# Mutating a nanobody against a Lysobacter antitoxin protein

The target is the antitoxin Xre/MbcA/ParS-like toxin-binding domain-containing protein from *Lysobacter ruishenii*.

Target sequence: MDGADGTASEVAPGEVLAKAVGRAAAWLGLSDQELLQALELQAPSGELEAGSTAWHSALSLIHLAYRLEHLAGDQHGAQQWLRGSNVGLGRPPIERLVEPGGASALLDYTHTFYR

Starting nanobody sequence: DVQLQESGGGLVQAGGSLRLSCAASGSIFMMIAIGWWRQAPGKEREFVARITTDETTQLADSVKGRFTISIDSAENTLALQMNRLKPEDTAVYYCFAILDRRYWGQGTQVTVSS

Computed backbone of the complex, before any changes:
Amino acid sequence: MDGADGTASEVAPGEVLAKAVGRAAAWLGLSDQELLQALELQAPSGELEAGSTAWHSALSLIHLAYRLEHLAGDQHGAQQWLRGSNVGLGRPPIERLVEPGGASALLDYTHTFYR
Amino acid sequence: DVQLQESGGGLVQAGGSLRLSCAASGSIFMMIAIGWWRQAPGKEREFVARITTDETTQLADSVKGRFTISIDSAENTLALQMNRLKPEDTAVYYCFAILDRRYWGQGTQVTVSS
Repeated sequence: MDGADGTASEVAPGEVLAKAVGRAAAWLGLSDQELLQALELQAPSGELEAGSTAWHSALSLIHLAYRLEHLAGDQHGAQQWLRGSNVGLGRPPIERLVEPGGASALLDYTHTFYR
Repeated sequence: DVQLQESGGGLVQAGGSLRLSCAASGSIFMMIAIGWWRQAPGKEREFVARITTDETTQLADSVKGRFTISIDSAENTLALQMNRLKPEDTAVYYCFAILDRRYWGQGTQVTVSS
């Protein structure tokens, strides 16, 4: 394959990505509405368009779930982190997550403060 | 963010079997896809097998019926069971995973003698 830059569009059809982000959101304990907000979508979609805002947000959210599982040790810890007070952010991470660019911002936060 | 380590390669007689393993630094069940590619000397890397997040498996036509791909959840490892090996299966086998991008292992050599 053409090196390490294989984009998700080349390896994950938008239908597969939609399923993957749904699985990650359920694991994180997100409501349907919280997921729609995080993806900046008005309604559920069974397929995410490559390159769209929802597509990029979905990749970030899946990556965030991956990191939180590692950092918090289990599902319960990840869910508590997302909804609990966070001194570094000044508010519960869930509040940032549901704002535009939230998944990417939280992902960056985990790399900055937790490695 | 993802580190992958293959093992299980080696030299085997035609008709024999090998089992490759790939250990991942984080949860395999968070991956969008995970699988195997191979590259024979002087040839382009080719797809062998993958499991996607919906647990659907896909195998290359050249290995269907001979290779089986599986995940061991308890060990957090990906496996490739290779049966009825042929000399044309000789290659470096790479584990790959998709999360935010594609990640590759360093590869493990499989050599099938005639």

Every structure here, and every verdict on whether a mutation strengthens or weakens binding, is computed rather than measured.

## 1. What does L99R do in the nanobody's CDR3?

L99R is predicted to destabilize the complex severely compared with the starting design. The binder's L99 rests against H63 and Y66, two ring-bearing residues on a target helix. With arginine there, the nanobody has no reliably modelled position on the target. A long, charged side chain probably suits these rings less well than a compact hydrophobic one.

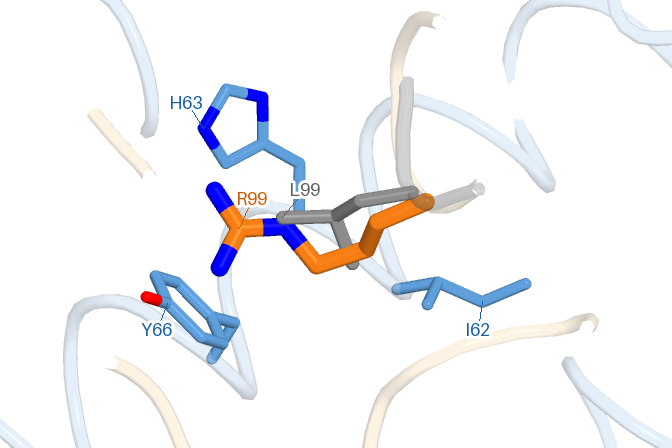
L99R overlaid on the earlier pose, with the old side chain in gray, the new one in orange and target residues I62, H63 and Y66 in blue. Throughout, dashed lines are the polar contacts of just the one model drawn; the description keeps to bonds found in a majority of the models.

## 2. How do I98K and L99P fare together?

This CDR3 pair is predicted to be very harmful. In the running best, I98 touches target V11 while L99 meets the two rings, but the mutant's placement is uncertain. Lysine brings charge to a nonpolar contact and proline restricts the loop's backbone, so either could be responsible.

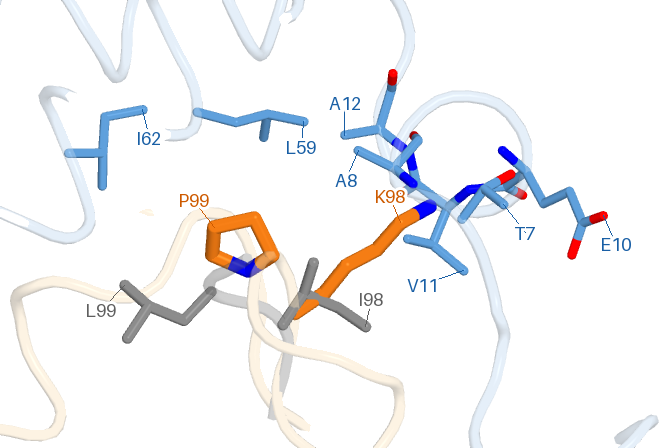
I98K and L99P overlaid on the earlier pose, with target residues including V11, A12, L59 and I62.

## 3. What happens with G26Y and L99F?

The predicted result is a much less stable complex. G26, in CDR1, normally hydrogen-bonds through its backbone to target Y66, the same tyrosine that L99 touches. No dependable arrangement emerges for the mutant. Two added aromatic rings might crowd that tyrosine, or CDR1 might need glycine's flexibility.

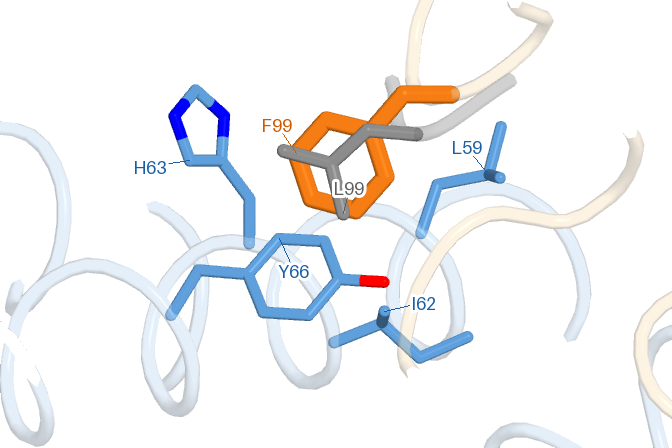
L99F with target residues L59, I62, H63 and Y66.

## 4. What is the effect of I32V in CDR1?

I32V is predicted to be harmful. Valine keeps isoleucine's contact with target I62 and adds target A12. Elsewhere, binder D54 gains packing against target K19, while binder D1 loses its packing against target H63. These exchanges do not clearly explain the result, though valine, one carbon smaller, may fill the space less snugly.

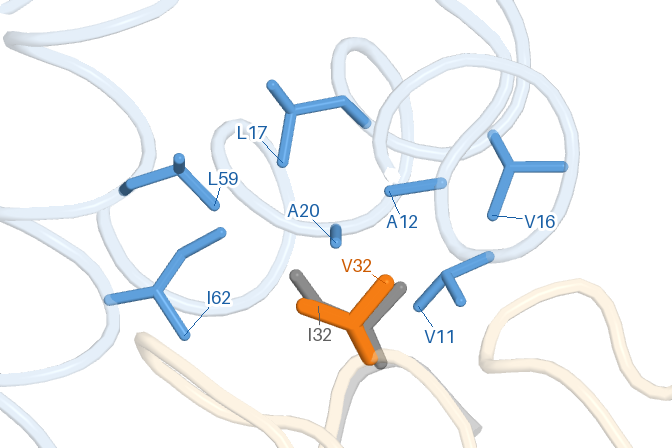
I32V among target residues including A12, L17 and I62.

## 5. How does CDR3 respond to I98P and R102K?

Together they are predicted to destabilize the complex greatly. Both original side chains lie against target V11, and the mutant cannot be placed with confidence. Proline could bend the loop, while lysine keeps arginine's charge but lacks its broad, flat tip.

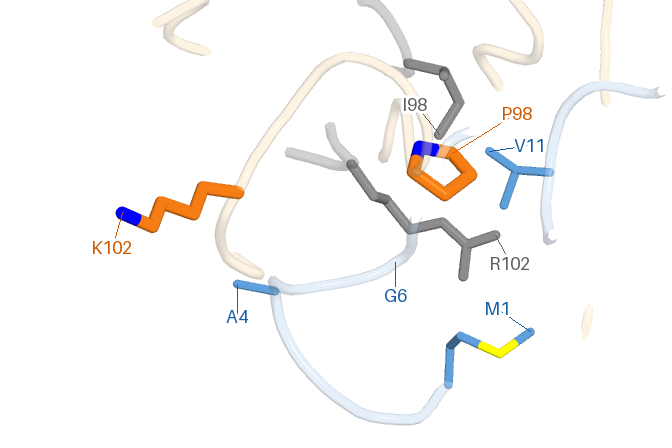
I98P and R102K overlaid on the earlier pose, with target residues M1, A4, G6 and V11.

## 6. What about I98V with L99Y?

This mutant is predicted to be far less stable in complex than the running best, and its geometry is too uncertain to interpret. Valine shortens the side chain that reaches target V11, while tyrosine adds bulk and a hydroxyl beside target H63 and Y66. Every mutant so far that replaces L99 fares badly, which casts suspicion on L99Y.

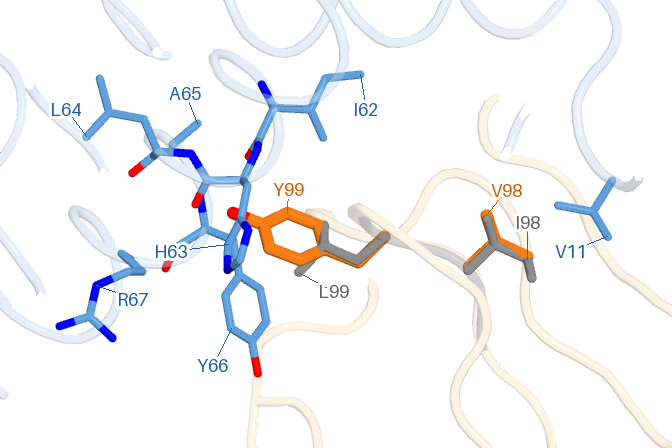
I98V and L99Y overlaid on the earlier pose, with target residues including V11, H63 and Y66.

## 7. What comes of pairing M31L with R102Q?

The pair is predicted to be highly harmful, leaving no trustworthy picture of the interface. M31 in CDR1 ordinarily leans on target Y66, and R102 in CDR3 on target V11. Branched leucine may fit differently from flexible methionine, and glutamine removes a positive charge near the target's acidic N-terminal stretch. Their effects cannot be separated here.

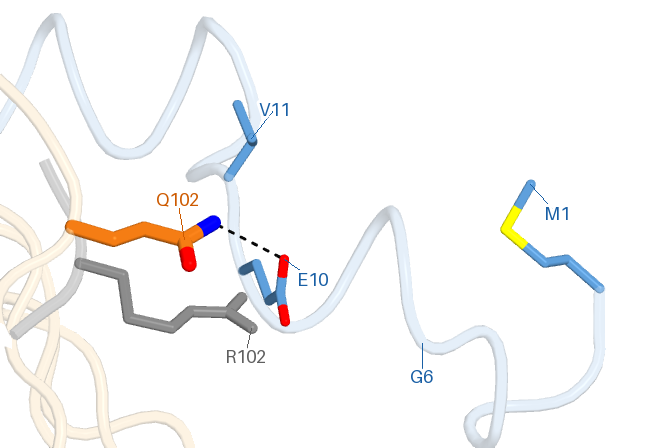
R102Q with target residues M1, G6, E10 and V11.

## 8. What do T53A and D100T do together?

They are predicted to stabilize the complex, and this mutant becomes the running best. In CDR2, A53 gives up threonine's contact with target K19 but still touches target A20 and keeps the backbone hydrogen bond to target R23. In CDR3, T100 retains aspartate's contact with target H63, adds a hydrogen bond to it and reaches target L59.

Threonine's hydroxyl and methyl groups plausibly suit that partly polar, partly greasy spot, although neither mutation is tested alone. Meanwhile, binder D54 trades its salt bridge with target K19 for simple packing, and binder I98 picks up target A8.

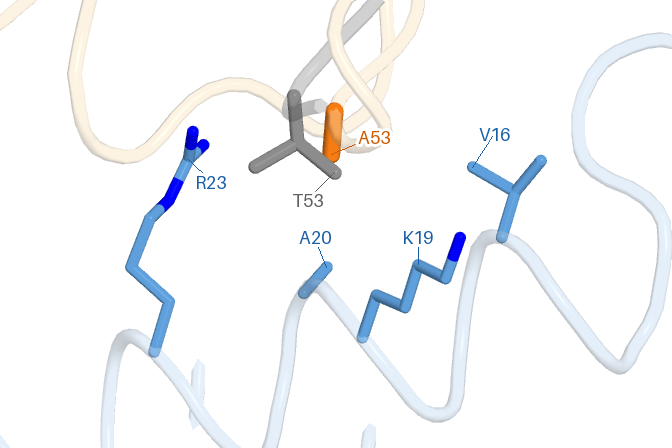
T53A with target residues V16, K19, A20 and R23.

## 9. How does CDR1 take F29G and I32W?

A large destabilization is predicted. In the new running best, F29 lies against target R23 and W27 and forms a backbone hydrogen bond to that arginine, while I32 nestles against target L17 and I62. The mutant finds no convincing placement. Glycine removes an aromatic surface, and tryptophan may be too large for isoleucine's niche.

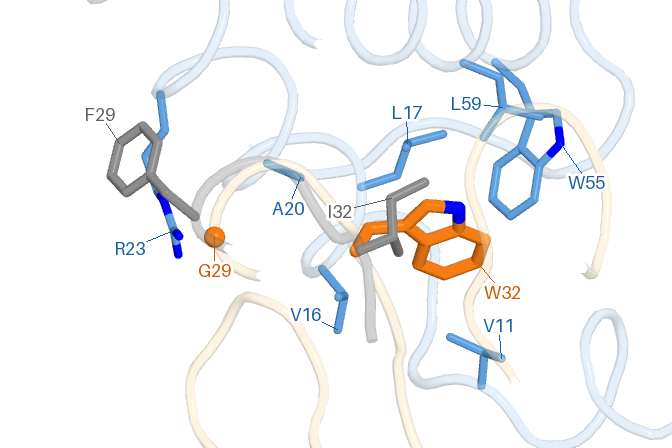
F29G and I32W with target residues including L17, A20 and R23.

## 10. Where do L99V and R102K lead?

These two mutations are predicted to be very harmful, conservative as they look. V99 still touches target Y66 but no longer reaches target H63. R102 in the running best contacts target D5 and G6 and hydrogen-bonds to the D5 backbone, whereas K102 keeps only the packing against D5.

CDR1 also loses the backbone hydrogen bonds from G26 and F29, along with F29's contact with target W27. A new salt bridge between binder E55 and target R23 apparently cannot compensate.

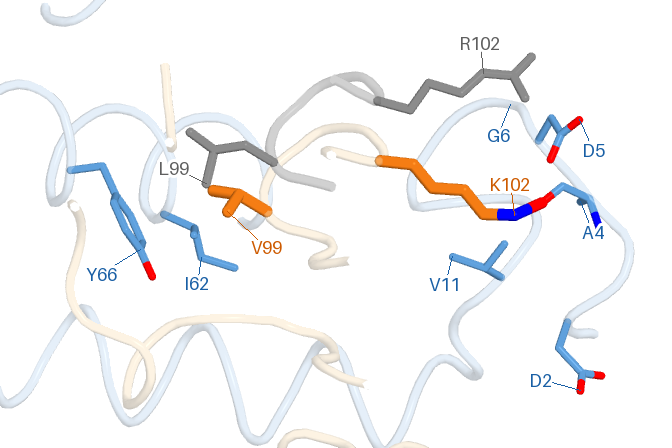
L99V and R102K with target residues including D5, G6, I62 and Y66.

## 11. What does R102H do by itself?

R102H is predicted to destabilize the complex. Histidine loses arginine's contacts with target D5 and G6, including the hydrogen bond, and only grazes target E10. Shorter and mostly uncharged, it probably cannot engage the target's N-terminal loop as arginine does.

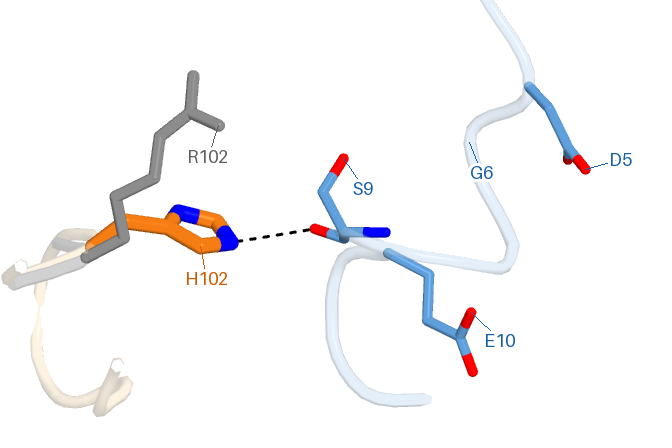
R102H with target residues D5, G6, S9 and E10.

## 12. How do D54E and R102L compare with the running best?

The combination is predicted to do substantial harm, and the mutant's contacts cannot be assigned reliably. Glutamate lengthens a CDR2 side chain that sits against target V16 and K19. Leucine's side chain cannot supply arginine's hydrogen bond to target D5, an explanation consistent with R102H, though D54E may contribute.

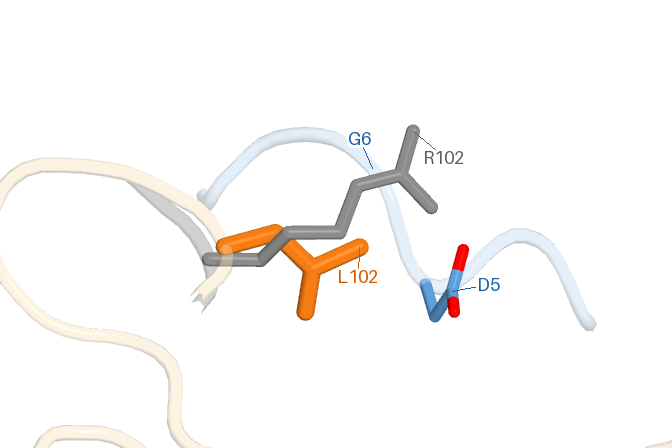
R102L overlaid on the earlier pose, with target residues D5 and G6.

## 13. What changes with M30F in CDR1?

M30F is predicted to stabilize the complex greatly, and it joins T53A and D100T in the running best. Methionine contacts target W27, A65 and Y66. Phenylalanine keeps them all and extends to target A24 and E69. Its rigid, flat ring likely fills this aromatic-lined patch of helical surface better than a flexible chain does. As the only mutation, it earns the credit.

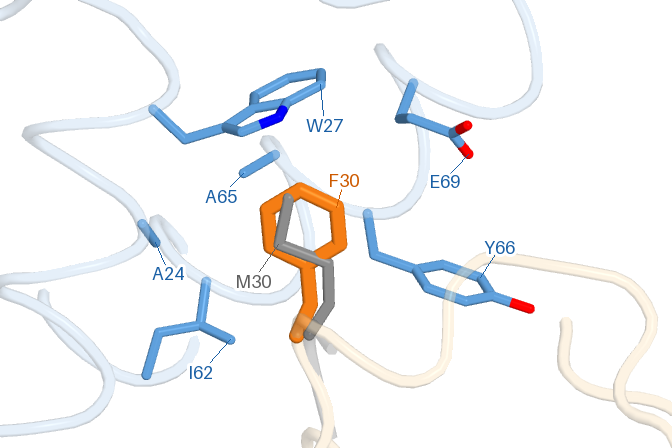
M30F with target residues A24, W27, I62, A65, Y66 and E69.

## 14. What follows from G26T and L99D?

The complex is predicted to be strongly destabilized, with no clear binding arrangement. Both original residues engage target Y66. Aspartate would put a charge where leucine packs against rings, which is usually costly, and threonine may disfavor the backbone shape behind G26's hydrogen bond.

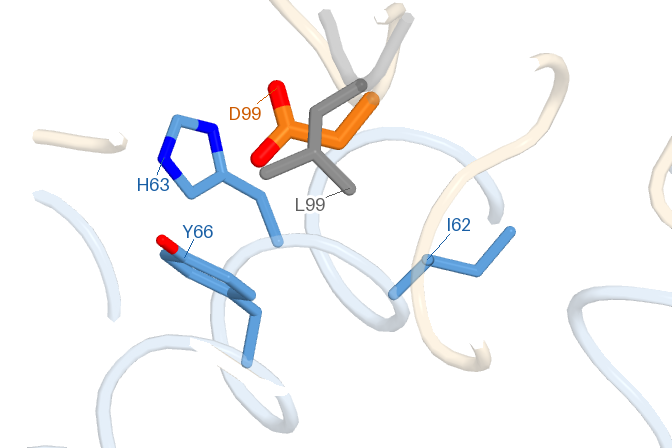
L99D overlaid on the earlier pose, with target residues I62, H63 and Y66.

## 15. How do F29W and I98T fare as a pair?

They are predicted to be helpful, and both are carried into the running best. W29 preserves phenylalanine's contacts with target R23 and W27, including the backbone hydrogen bond. T98 stays on target V11 but lets go of target A8. Binder I32 gains target A12, while binder F30 loses target A24.

The contacts alone do not explain the gain. Tryptophan's broader ring may cover the target's arginine and tryptophan better, but its share is not isolated.

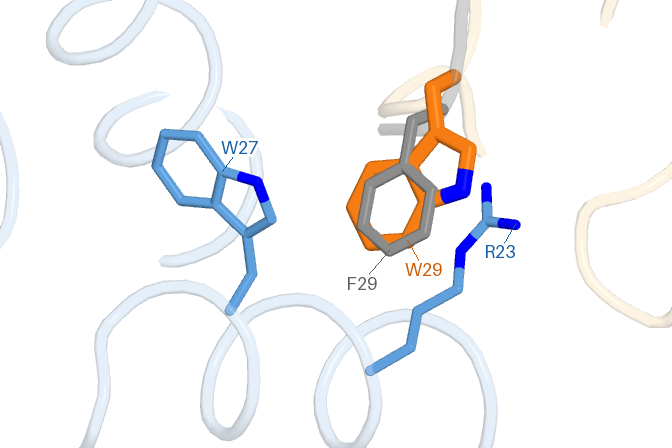
F29W with target residues R23 and W27.

## 16. What if those positions change again, to give W29M and T98W?

This mutant is predicted to destabilize the complex. M29 keeps the same target partners, but W98 touches target A12 in place of V11, and the nanobody shifts. Binder L99 gains target I62, while binder D1 loses a hydrogen bond to target H111 and binder I32 parts from target A12. Extra bulk at 98 may drive the shift, and losing the ring at 29 could also matter.

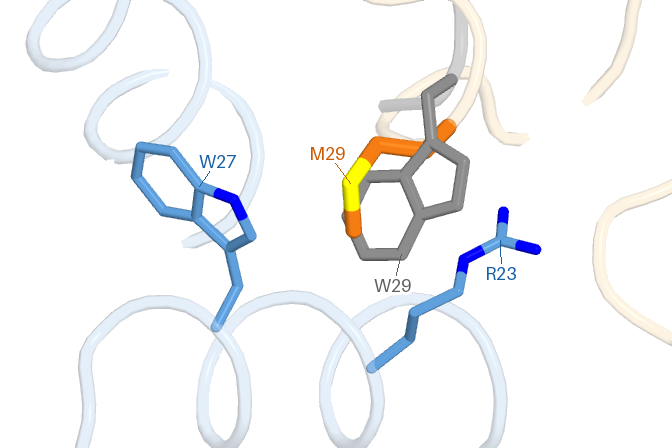
W29M with target residues R23 and W27.

## 17. What do the CDR1 neighbors I32F and A33H do?

They are predicted to be severely harmful. F32 keeps target A12 and L17 and adds P13 and V16, but leaves target I62. Where alanine only brushed target V11, H33 presses against it and hydrogen-bonds to its backbone. However, binder M31 loses its backbone hydrogen bond to target R23, and binder T52 separates from target V16. The larger side chains seem to win local contacts at the expense of the overall fit.

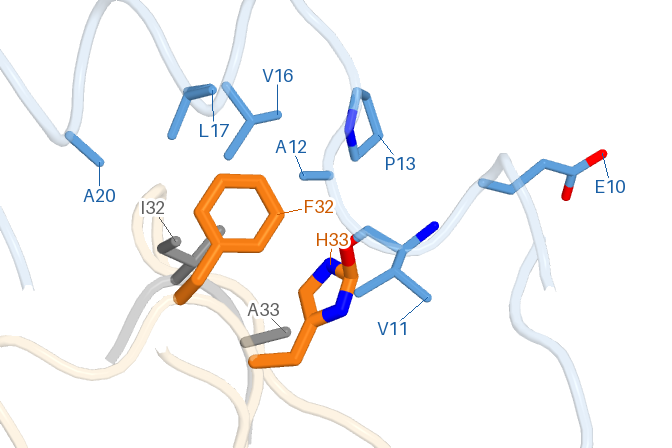
I32F and A33H with target residues including V11, A12, P13, V16 and L17.

## 18. What is the effect of F30M with R50K?

The pair is predicted to be harmful, so the running best stands. M30 touches the same target residues as F30. In CDR2, R50 only skims target E10 and K50 makes no consistent contact, while binder S27 gains a hydrogen bond to target E69. Given the M30F result, losing the ring is the likelier cause, suggesting that shape matters even when the partners stay the same.

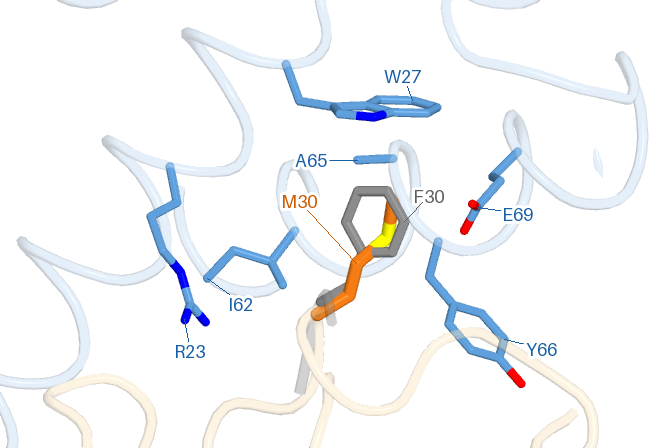
F30M with target residues including W27, A65, Y66 and E69.

## The resulting design

The best design overall is mutant 15, which carries F29W, M30F, T53A, I98T and D100T. It is predicted to form a far more stable complex than the starting nanobody, and its interface is modelled with confidence.

Final sequence: DVQLQESGGGLVQAGGSLRLSCAASGSIWFMIAIGWWRQAPGKEREFVARITADETTQLADSVKGRFTISIDSAENTLALQMNRLKPEDTAVYYCFATLTRRYWGQGTQVTVSS

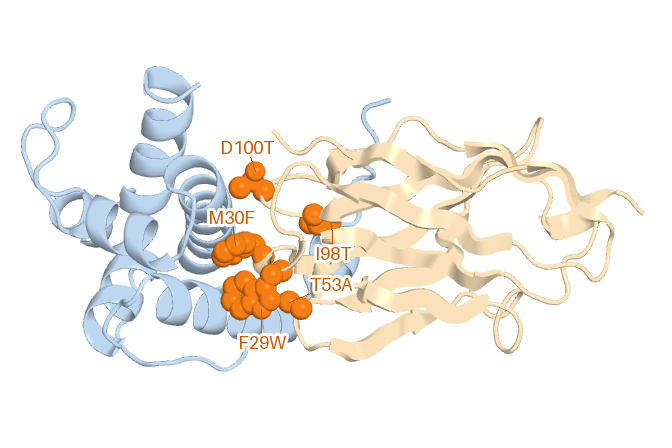
The whole final complex, with the target in pale blue, the binder in pale orange and the side chains that differ from the start as orange spheres.

## What this target wants from a binder

The predictions favor an aromatic CDR1. The clearest case is phenylalanine at binder position 30, against target W27, A65, Y66 and E69. Tryptophan at 29, against target R23 and W27, is favored together with threonine at 98, on target V11. Position 32 does best as isoleucine, meeting target A12, L17 and I62. Valine fares worse there, and both mutants with an aromatic residue at 32 fare far worse.

Around target H63 and Y66, the predictions favor keeping leucine at binder position 99. Every mutant replacing it does far worse, although only arginine is tested alone. Threonine at 100 offers packing and a hydrogen bond, and is favored alongside alanine at 53, against target A20. Binder D1, V2, G26 and M31 complete this patch, with D1 forming a salt bridge to target R67. Arginine is also preferred at 102, even though it is not among the final model's main contacts.

The changes to avoid, on these predictions, are charge at 99, proline at 98 or 99, and added bulk at 26, 32 or 33, bearing in mind that most of that evidence comes from paired mutations.